Nanobody substitutions against a chorismate mutase domain-containing protein

How does a binder grip a surface where oily side chains sit among charged ones? This site on a chorismate mutase domain-containing protein mixes leucine, isoleucine and phenylalanine with asparagine, arginine, lysine and acidic residues, spread over helices and loops. A nanobody has to cover nonpolar surface while leaving each polar group either a partner or access to water.

Target sequence: MPEPKDSIGRQQQIRQEDSAAIDQQIARLEEDIRRLKIDFDIYFNGGSKRAPHEARGRVEAQIKKLSDNRSLNYAQRYLLTSIISRYHSYRELWRRIMKERNEPFF

Starting nanobody: EVQLVESGGGLVQAGGSLRLSCAASGFTVRFYLMGWYRQAPGKQRVVVASISVGGSTKYPDSVKGRFTISRDNAKNTVYLQMNSLKPEDTAVYYCAKKNSGIGGSFHWGQGTQVTVSS

Predicted structure:
């Protein structure tokens, strides 16, 4: 009878490990968004030569990966949605600034 | 056409307060680094406050805690609140817009005189 005990305990441990990994990914996304905002601010204020579009692309890929993950619980999905909403507000501001400056924003 | 029009300067006794205004046209103040500079006779023009695109502010130690830069995006206007004024604050005060790019030039207003008497 080891499989039923091993299977139930193992599935609970895997779900706890998956949930902890998802929490870490969401925390990393929030930190990467915070860093990206700083890097755009540095760029717009003349502190760097190029807009940080590579880093923006990586953030958007993280958002897609987490958005597509079916294993997020309700609290994780709620938090992710708020982070994405805040990110879209930043992205729209950056687009407007770059448009006024005649700079491409893809 | 980019224009910056300063107002609010004048004569004030030491310890007093003034609020300078910079009405901007031809661009959106929120999208550029904006600053206040001052120039006393025979001296170089120096920064006394800046507000970044992201809203962060910076001040030199000589005015930190006494001067506050702010902006009203609906009015497209930048302000400098000057408190606890000292005779050494006497200068022409200029609003500045930093043009884009590394090492970007500034666009300047006409300036407004601030005179602080003992």
């Amino acid at each position: 009878m080891p499989e039923p005990k091993d299977s139930i305990g193992r599935q609970q441990q895997i779900r706890q490990e998956d949930s902890a990994a998802i929490d870490q990914q969401i925390a990393r996304l929030e930190e990467d968004i915070r860093r990206l905002k700083i890097d755009f601010d540095i760029y717009f204020n003349g502190g760097s030569k190029r807009a940080p579009h590579e880093a923006r692309g990586r953030v958007e890929a993280q958002i897609k990966k987490l958005s597509d993950n079916r294993s997020l619980n309700y609290a994780q999905r709620y938090l992710l949605t708020s982070i994405i909403s805040r990110y879209h507000s930043y992205r729209e501001l950056w687009r407007r600034i770059m448009k006024e400056r005649n700079e491409p924003f893809f | 056409e980019v224009q910056l029009v300063e107002s609010g300067g004048g004569l004030v006794q030491a310890g007093g307060s003034l609020r300078l205004s910079c009405a901007a046209s031809g661009f959106t103040v929120r999208f550029y680094l904006m600053g206040w500079y001052r120039q006393a006779p025979g001296k170089q023009r120096v920064v006394v406050a800046s507000i970044s695109v992201g809203g962060s502010t910076k001040y030199p130690d000589s005015v930190k805690g006494r001067f506050t830069i702010s902006r009203d995006n609906a009015k497209n206007t930048v302000y400098l609140q000057m408190n606890s004024l000292k005779p050494e604050d006497t200068a022409v005060y200029y609003c500045a817009k930093k043009n884009s790019g590394i090492g970007g030039s500034f666009h300047w207003g006409q300036g407004t005189q601030v005179t602080v008497s003992s």

Every structure here is a computed model, and every binding outcome is a prediction drawn from such models, not a measurement. Residues are numbered sequentially along each chain, not by an antibody scheme. Each design is made from and compared with the parent, meaning the best design so far. Substitutions are always in the nanobody, whose binding loops are CDR1, CDR2 and CDR3.

1. V53 in CDR2 rests against target F44 and N45, with a backbone hydrogen bond to N45, while I102 in CDR3 lies against target S48 and K49. If only designs that improve binding are worth keeping, does V53A with I102L qualify? It doesn't; predicted binding falls sharply. The model finds no reliable placement for the nanobody, and the effects of the two substitutions cannot be separated.

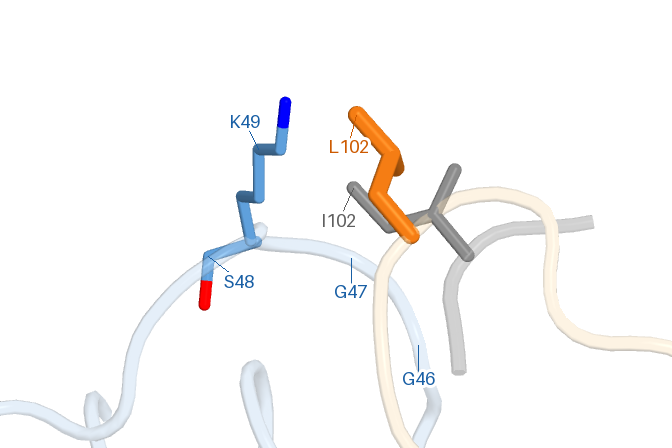
I102L is shown with the old side chain in gray, the new one in orange, and target G46, G47, S48 and K49 in blue. Dashes in these pictures mark polar contacts in a single prediction; some don't hold up in repeat predictions, and the text doesn't count them.

2. V53M puts a longer, flexible side chain in place of the valine that meets target F44 and N45. Does this design retain less affinity than the parent? Yes, it is predicted to retain far less. No dependable complex emerges, perhaps because methionine overfills a space suited to compact valine.

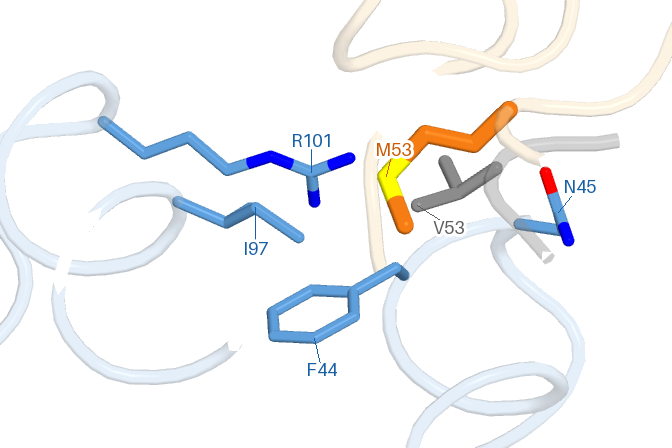
V53M is shown with target F44, N45, I97 and R101.

3. F31 in CDR1 nestles against target L93, R96, I97 and E100 and makes a backbone hydrogen bond to target R101. Is F31P affinity-enhancing, affinity-reducing or neutral? Affinity-reducing, by prediction. Its contacts are uncertain, but proline removes the aromatic ring and constrains the backbone, and either could loosen the fit.

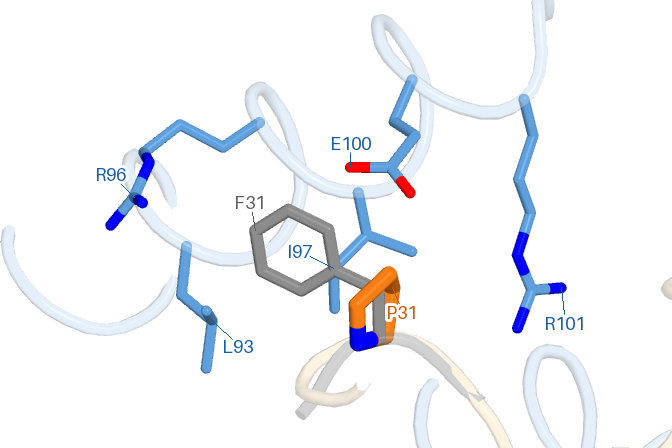
F31P is laid onto the parent's pose beside target L93, R96, I97, E100 and R101.

4. Y32 in CDR1 and S100 in CDR3 both lean on target R101. Does Y32Q with S100N leave binding intact? No, the pair severely impairs modeled binding. The nanobody has no convincing pose. Losing an aromatic face beside arginine is a plausible cause, though the asparagine may also contribute.

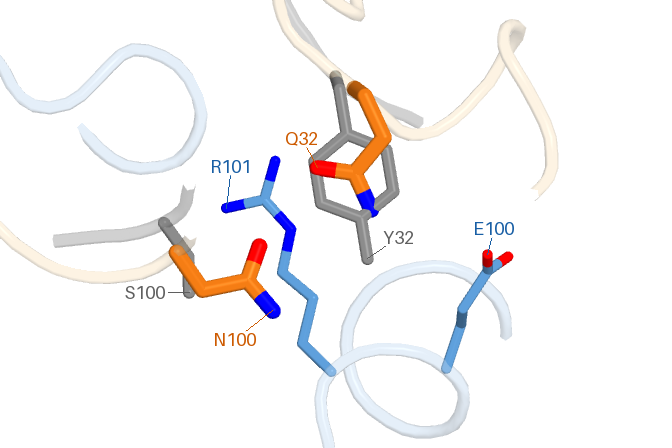
Y32Q and S100N appear with target E100 and R101.

5. V53F brings an aromatic ring to the CDR2 position that contacts target F44 and N45. Does it damage binding? It does; predicted binding suffers badly. No trustworthy arrangement is found. A neighboring target phenylalanine might seem to invite ring stacking, but there is probably too little room.

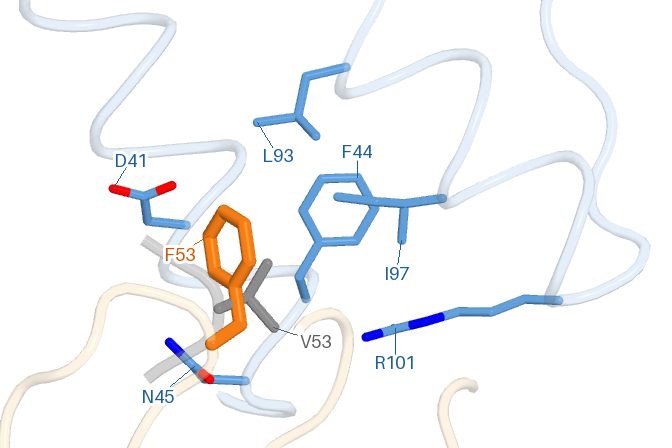
V53F is drawn among target D41, F44, N45, L93, I97 and R101.

6. G54 in CDR2 only grazes target D41 and N45. Does G54R qualify as an improvement? It doesn't; computed binding drops steeply. The model cannot place the complex with confidence. Arginine could in principle pair with the aspartate, but the loop may need glycine's small size or backbone freedom.

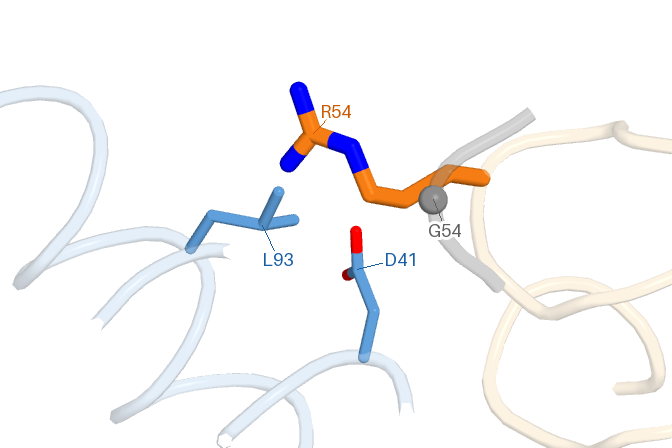
G54R is shown with target D41 and L93.

7. Y32D and I102D put acids where tyrosine meets target R101 and isoleucine meets target S48 and K49. Does this design hold less affinity than the parent? Yes, far less is predicted. No clear binding mode remains, which suggests that opposite charges do not make up for the lost packing, although neither substitution can be blamed alone.

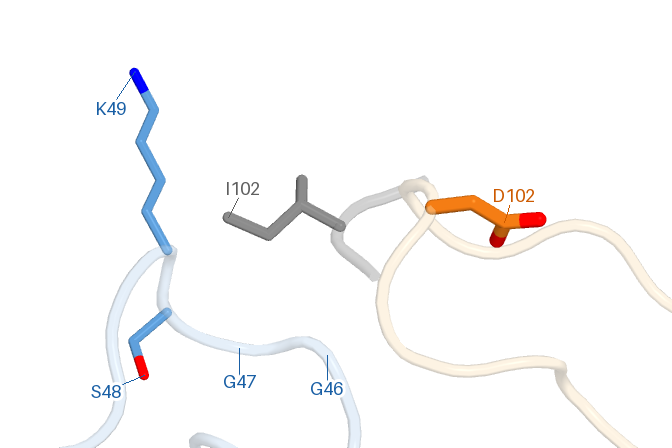
I102D is laid onto the parent's pose beside target G46, G47, S48 and K49.

8. Y32W enlarges the ring against target R101, and I102P replaces the isoleucine against target S48 and K49. Does the pair enhance affinity, reduce it or leave it alone? It enhances predicted affinity, and this design becomes the parent. W32 keeps the R101 contact and adds a hydrogen bond to target E100, while P102 still meets S48 and K49. Binder S100 no longer packs against R101. The added bond, a stiffer CDR3 or both could explain the gain.

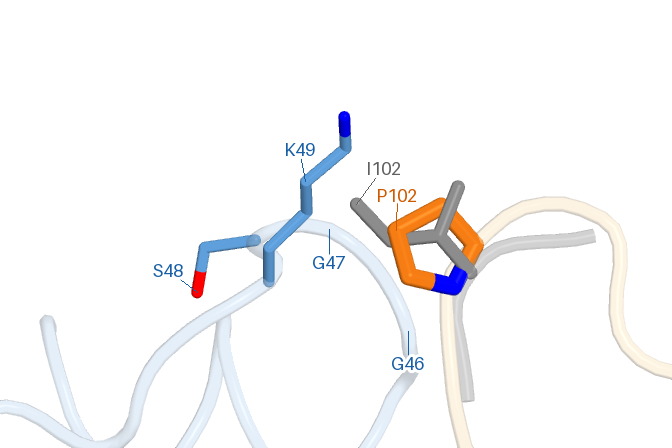
I102P appears with target G46, G47, S48 and K49.

9. P102I returns isoleucine to the position facing target S48 and K49, keeping W32. Does it leave binding intact? No, it impairs predicted binding, so proline stays. Isoleucine touches the same residues and target G47 as well, so proline's advantage probably lies in shaping the loop and not in extra contact.

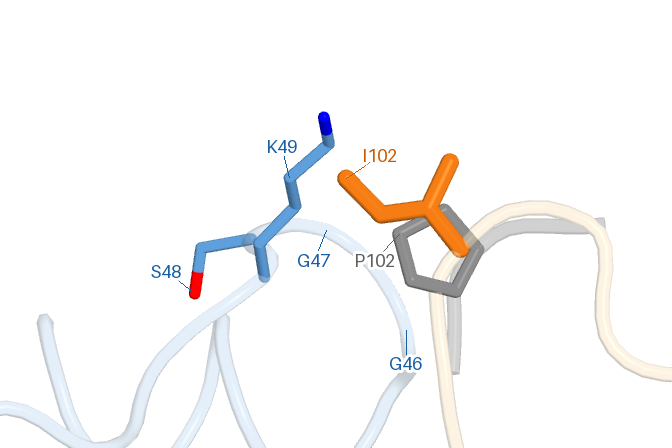
P102I appears with target G46, G47, S48 and K49.

10. W32D exchanges the tryptophan that bonds to target E100 and rests on target R101 for a short acid. Does it harm binding? It does; modeled binding suffers greatly. There is no reliable pose to inspect, but aspartate gives up the broad ring and may be repelled by E100.

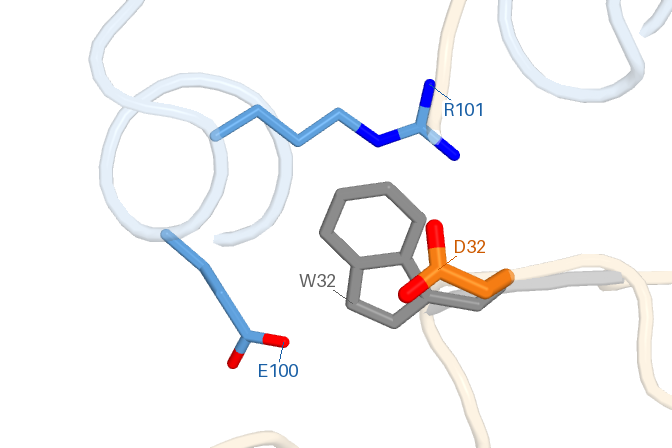
W32D is laid onto the parent's pose beside target E100 and R101.

11. F27 in CDR1 makes only glancing contact with target E100. Does F27R earn a place by improving binding? It doesn't; predicted binding goes far down. The nanobody's placement becomes uncertain. So slight a contact hardly explains the loss, and the phenylalanine may instead support CDR1 from within.

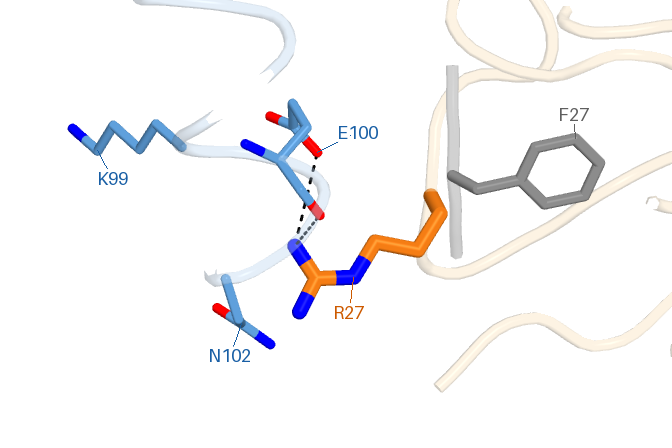
F27R is shown with target K99, E100 and N102.

12. F31Y adds a hydroxyl to the ring that, in this parent, lies against target R96, I97 and E100. Does the design retain less affinity? No, it is expected to retain about the same, and the parent keeps F31. Tyrosine preserves those contacts and the backbone hydrogen bond to target R101, suggesting that the shared ring does the work.

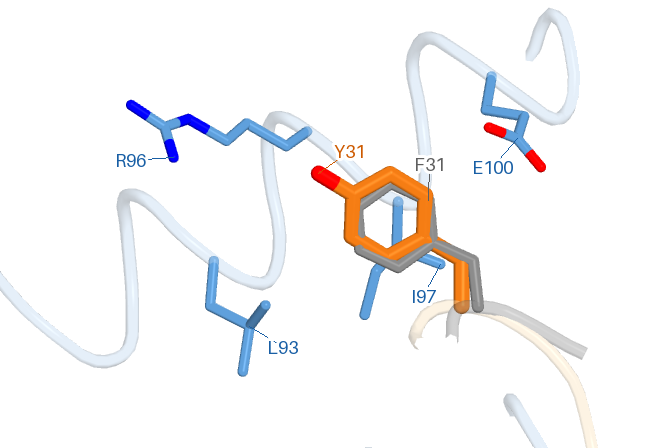
F31Y is drawn against target L93, R96, I97 and E100.

13. T28 in CDR1 hydrogen-bonds to target E100 through both backbone and side chain, and V53 sits against target F44 and N45. Is T28Y with V53T enhancing, reducing or neutral for affinity? Strongly reducing, in the prediction. No credible complex results. Tyrosine may disrupt the bonds to E100, and threonine may put a hydroxyl where a methyl fits better, but their shares are unknown.

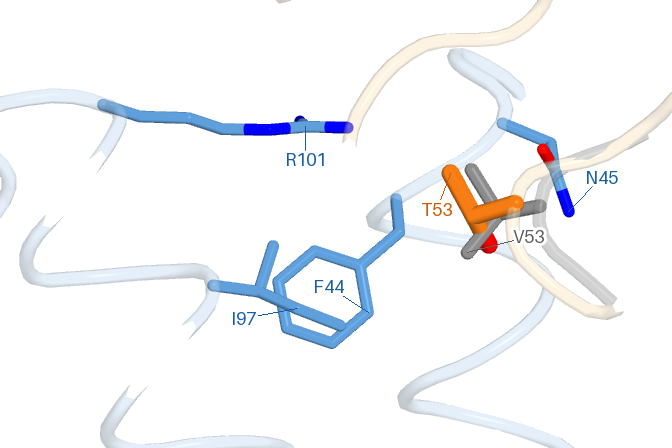
V53T is shown with target F44, N45, I97 and R101.

14. Binder G101 in CDR3 just brushes target G46. Does G101F leave binding intact? No, computed binding weakens. The new ring does settle against target S48 and K49, so the contacts alone do not explain the result. Replacing glycine may strain the loop.

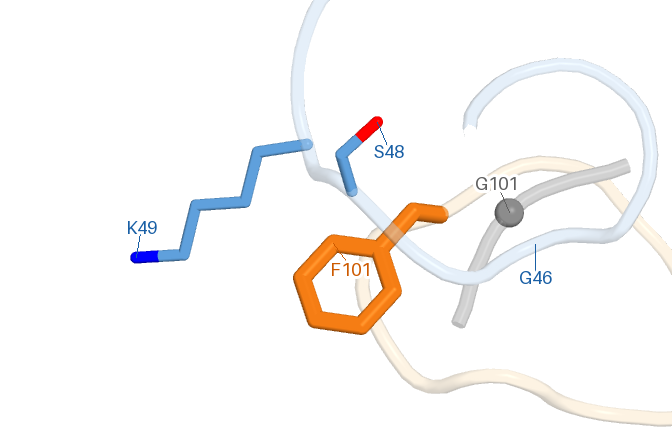
G101F appears with target G46, S48 and K49.

15. R30 in CDR1 lies against target L93 in the starting design but scarcely reaches it in this parent. Does R30A damage binding? It doesn't; predicted binding improves, and this design becomes the parent. Alanine makes no lasting contact with the target. The benefit may come from removing a flexible, positively charged side chain near a helix that carries arginines of its own.

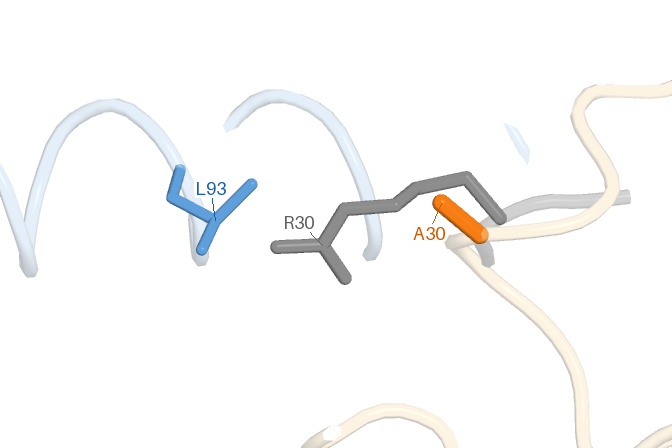
R30A is shown with target L93.

16. W32E puts glutamate in place of the ring that lies on target R101 and hydrogen-bonds to target E100. Does it qualify as a gain? It doesn't; predicted binding falls a long way. E32 forms a salt bridge with R101, and binder S100 regains its packing there. These apparently cannot replace tryptophan's broad surface and its bond to E100.

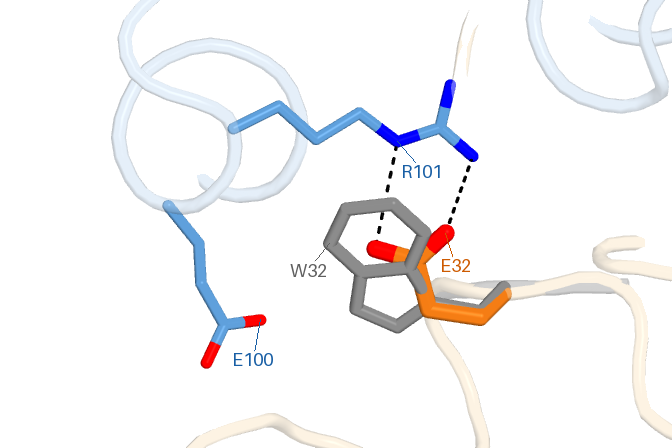
W32E is drawn with target E100 and R101.

17. Binder S100 now only skims target R101 and E103. Does the S100D design retain less affinity than the parent? Yes, the model gives it less. Aspartate makes a salt bridge with R101 but also sits near the negative E103. That repulsion, along with the cost of shedding water, may outweigh the attraction.

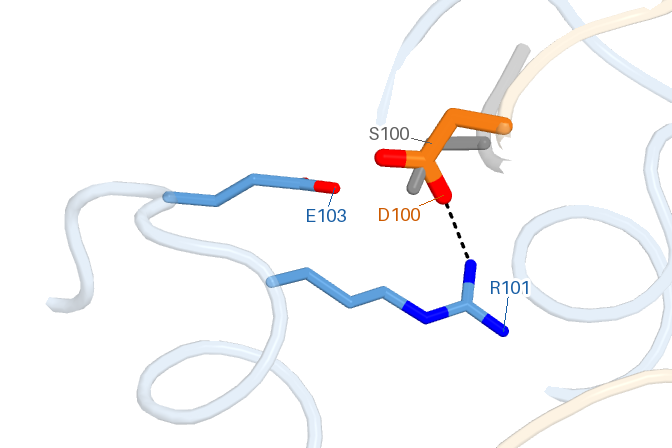
S100D appears with target R101 and E103.

18. S52 in CDR2 has only marginal contact with target N45. Is S52L affinity-enhancing, affinity-reducing or neutral? Affinity-enhancing, as computed, and the substitution is kept. Leucine packs against N45, probably filling spare room and extending the contact made by binder V53.

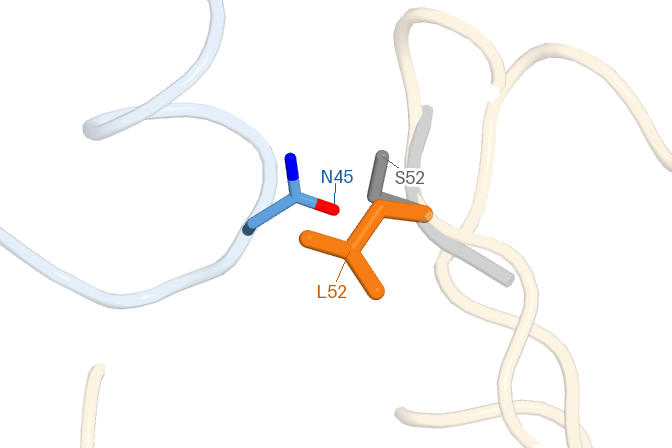
S52L is shown with target N45.

The best design overall carries R30A, Y32W, S52L and I102P. It is predicted to bind far better than the starting nanobody, and its interface is modeled with confidence.

Final nanobody: EVQLVESGGGLVQAGGSLRLSCAASGFTVAFWLMGWYRQAPGKQRVVVASILVGGSTKYPDSVKGRFTISRDNAKNTVYLQMNSLKPEDTAVYYCAKKNSGPGGSFHWGQGTQVTVSS

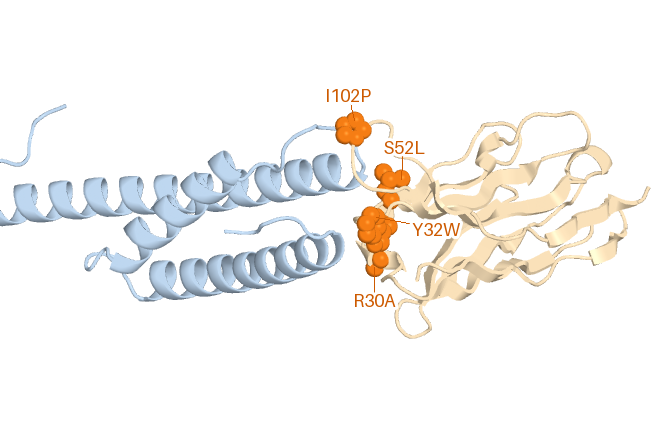
The whole final complex has the target in pale blue and the nanobody in pale orange, with side chains that differ from the start as orange spheres.

What does this target want from a binder? The predictions favor a CDR1 that covers the helical stretch from target L93 to R101. Binder T28 hydrogen-bonds to target E100, phenylalanine or tyrosine serves at position 31, and an aromatic ring at position 32, tryptophan in the best design, rests on target R101. In CDR2, they favor leucine at 52 and compact valine at 53 around target N45, with valine also reaching target F44. Proline suits binder position 102, facing target K49, and alanine is preferred to arginine at 30.

The predictions disfavor larger side chains at binder position 53, proline at 31, arginine at 27 and bulky replacements for glycines 54 and 101. They also disfavor acids at binder positions 32 and 100: target R101 has glutamates nearby, and even the designs that form a salt bridge with it lose predicted affinity.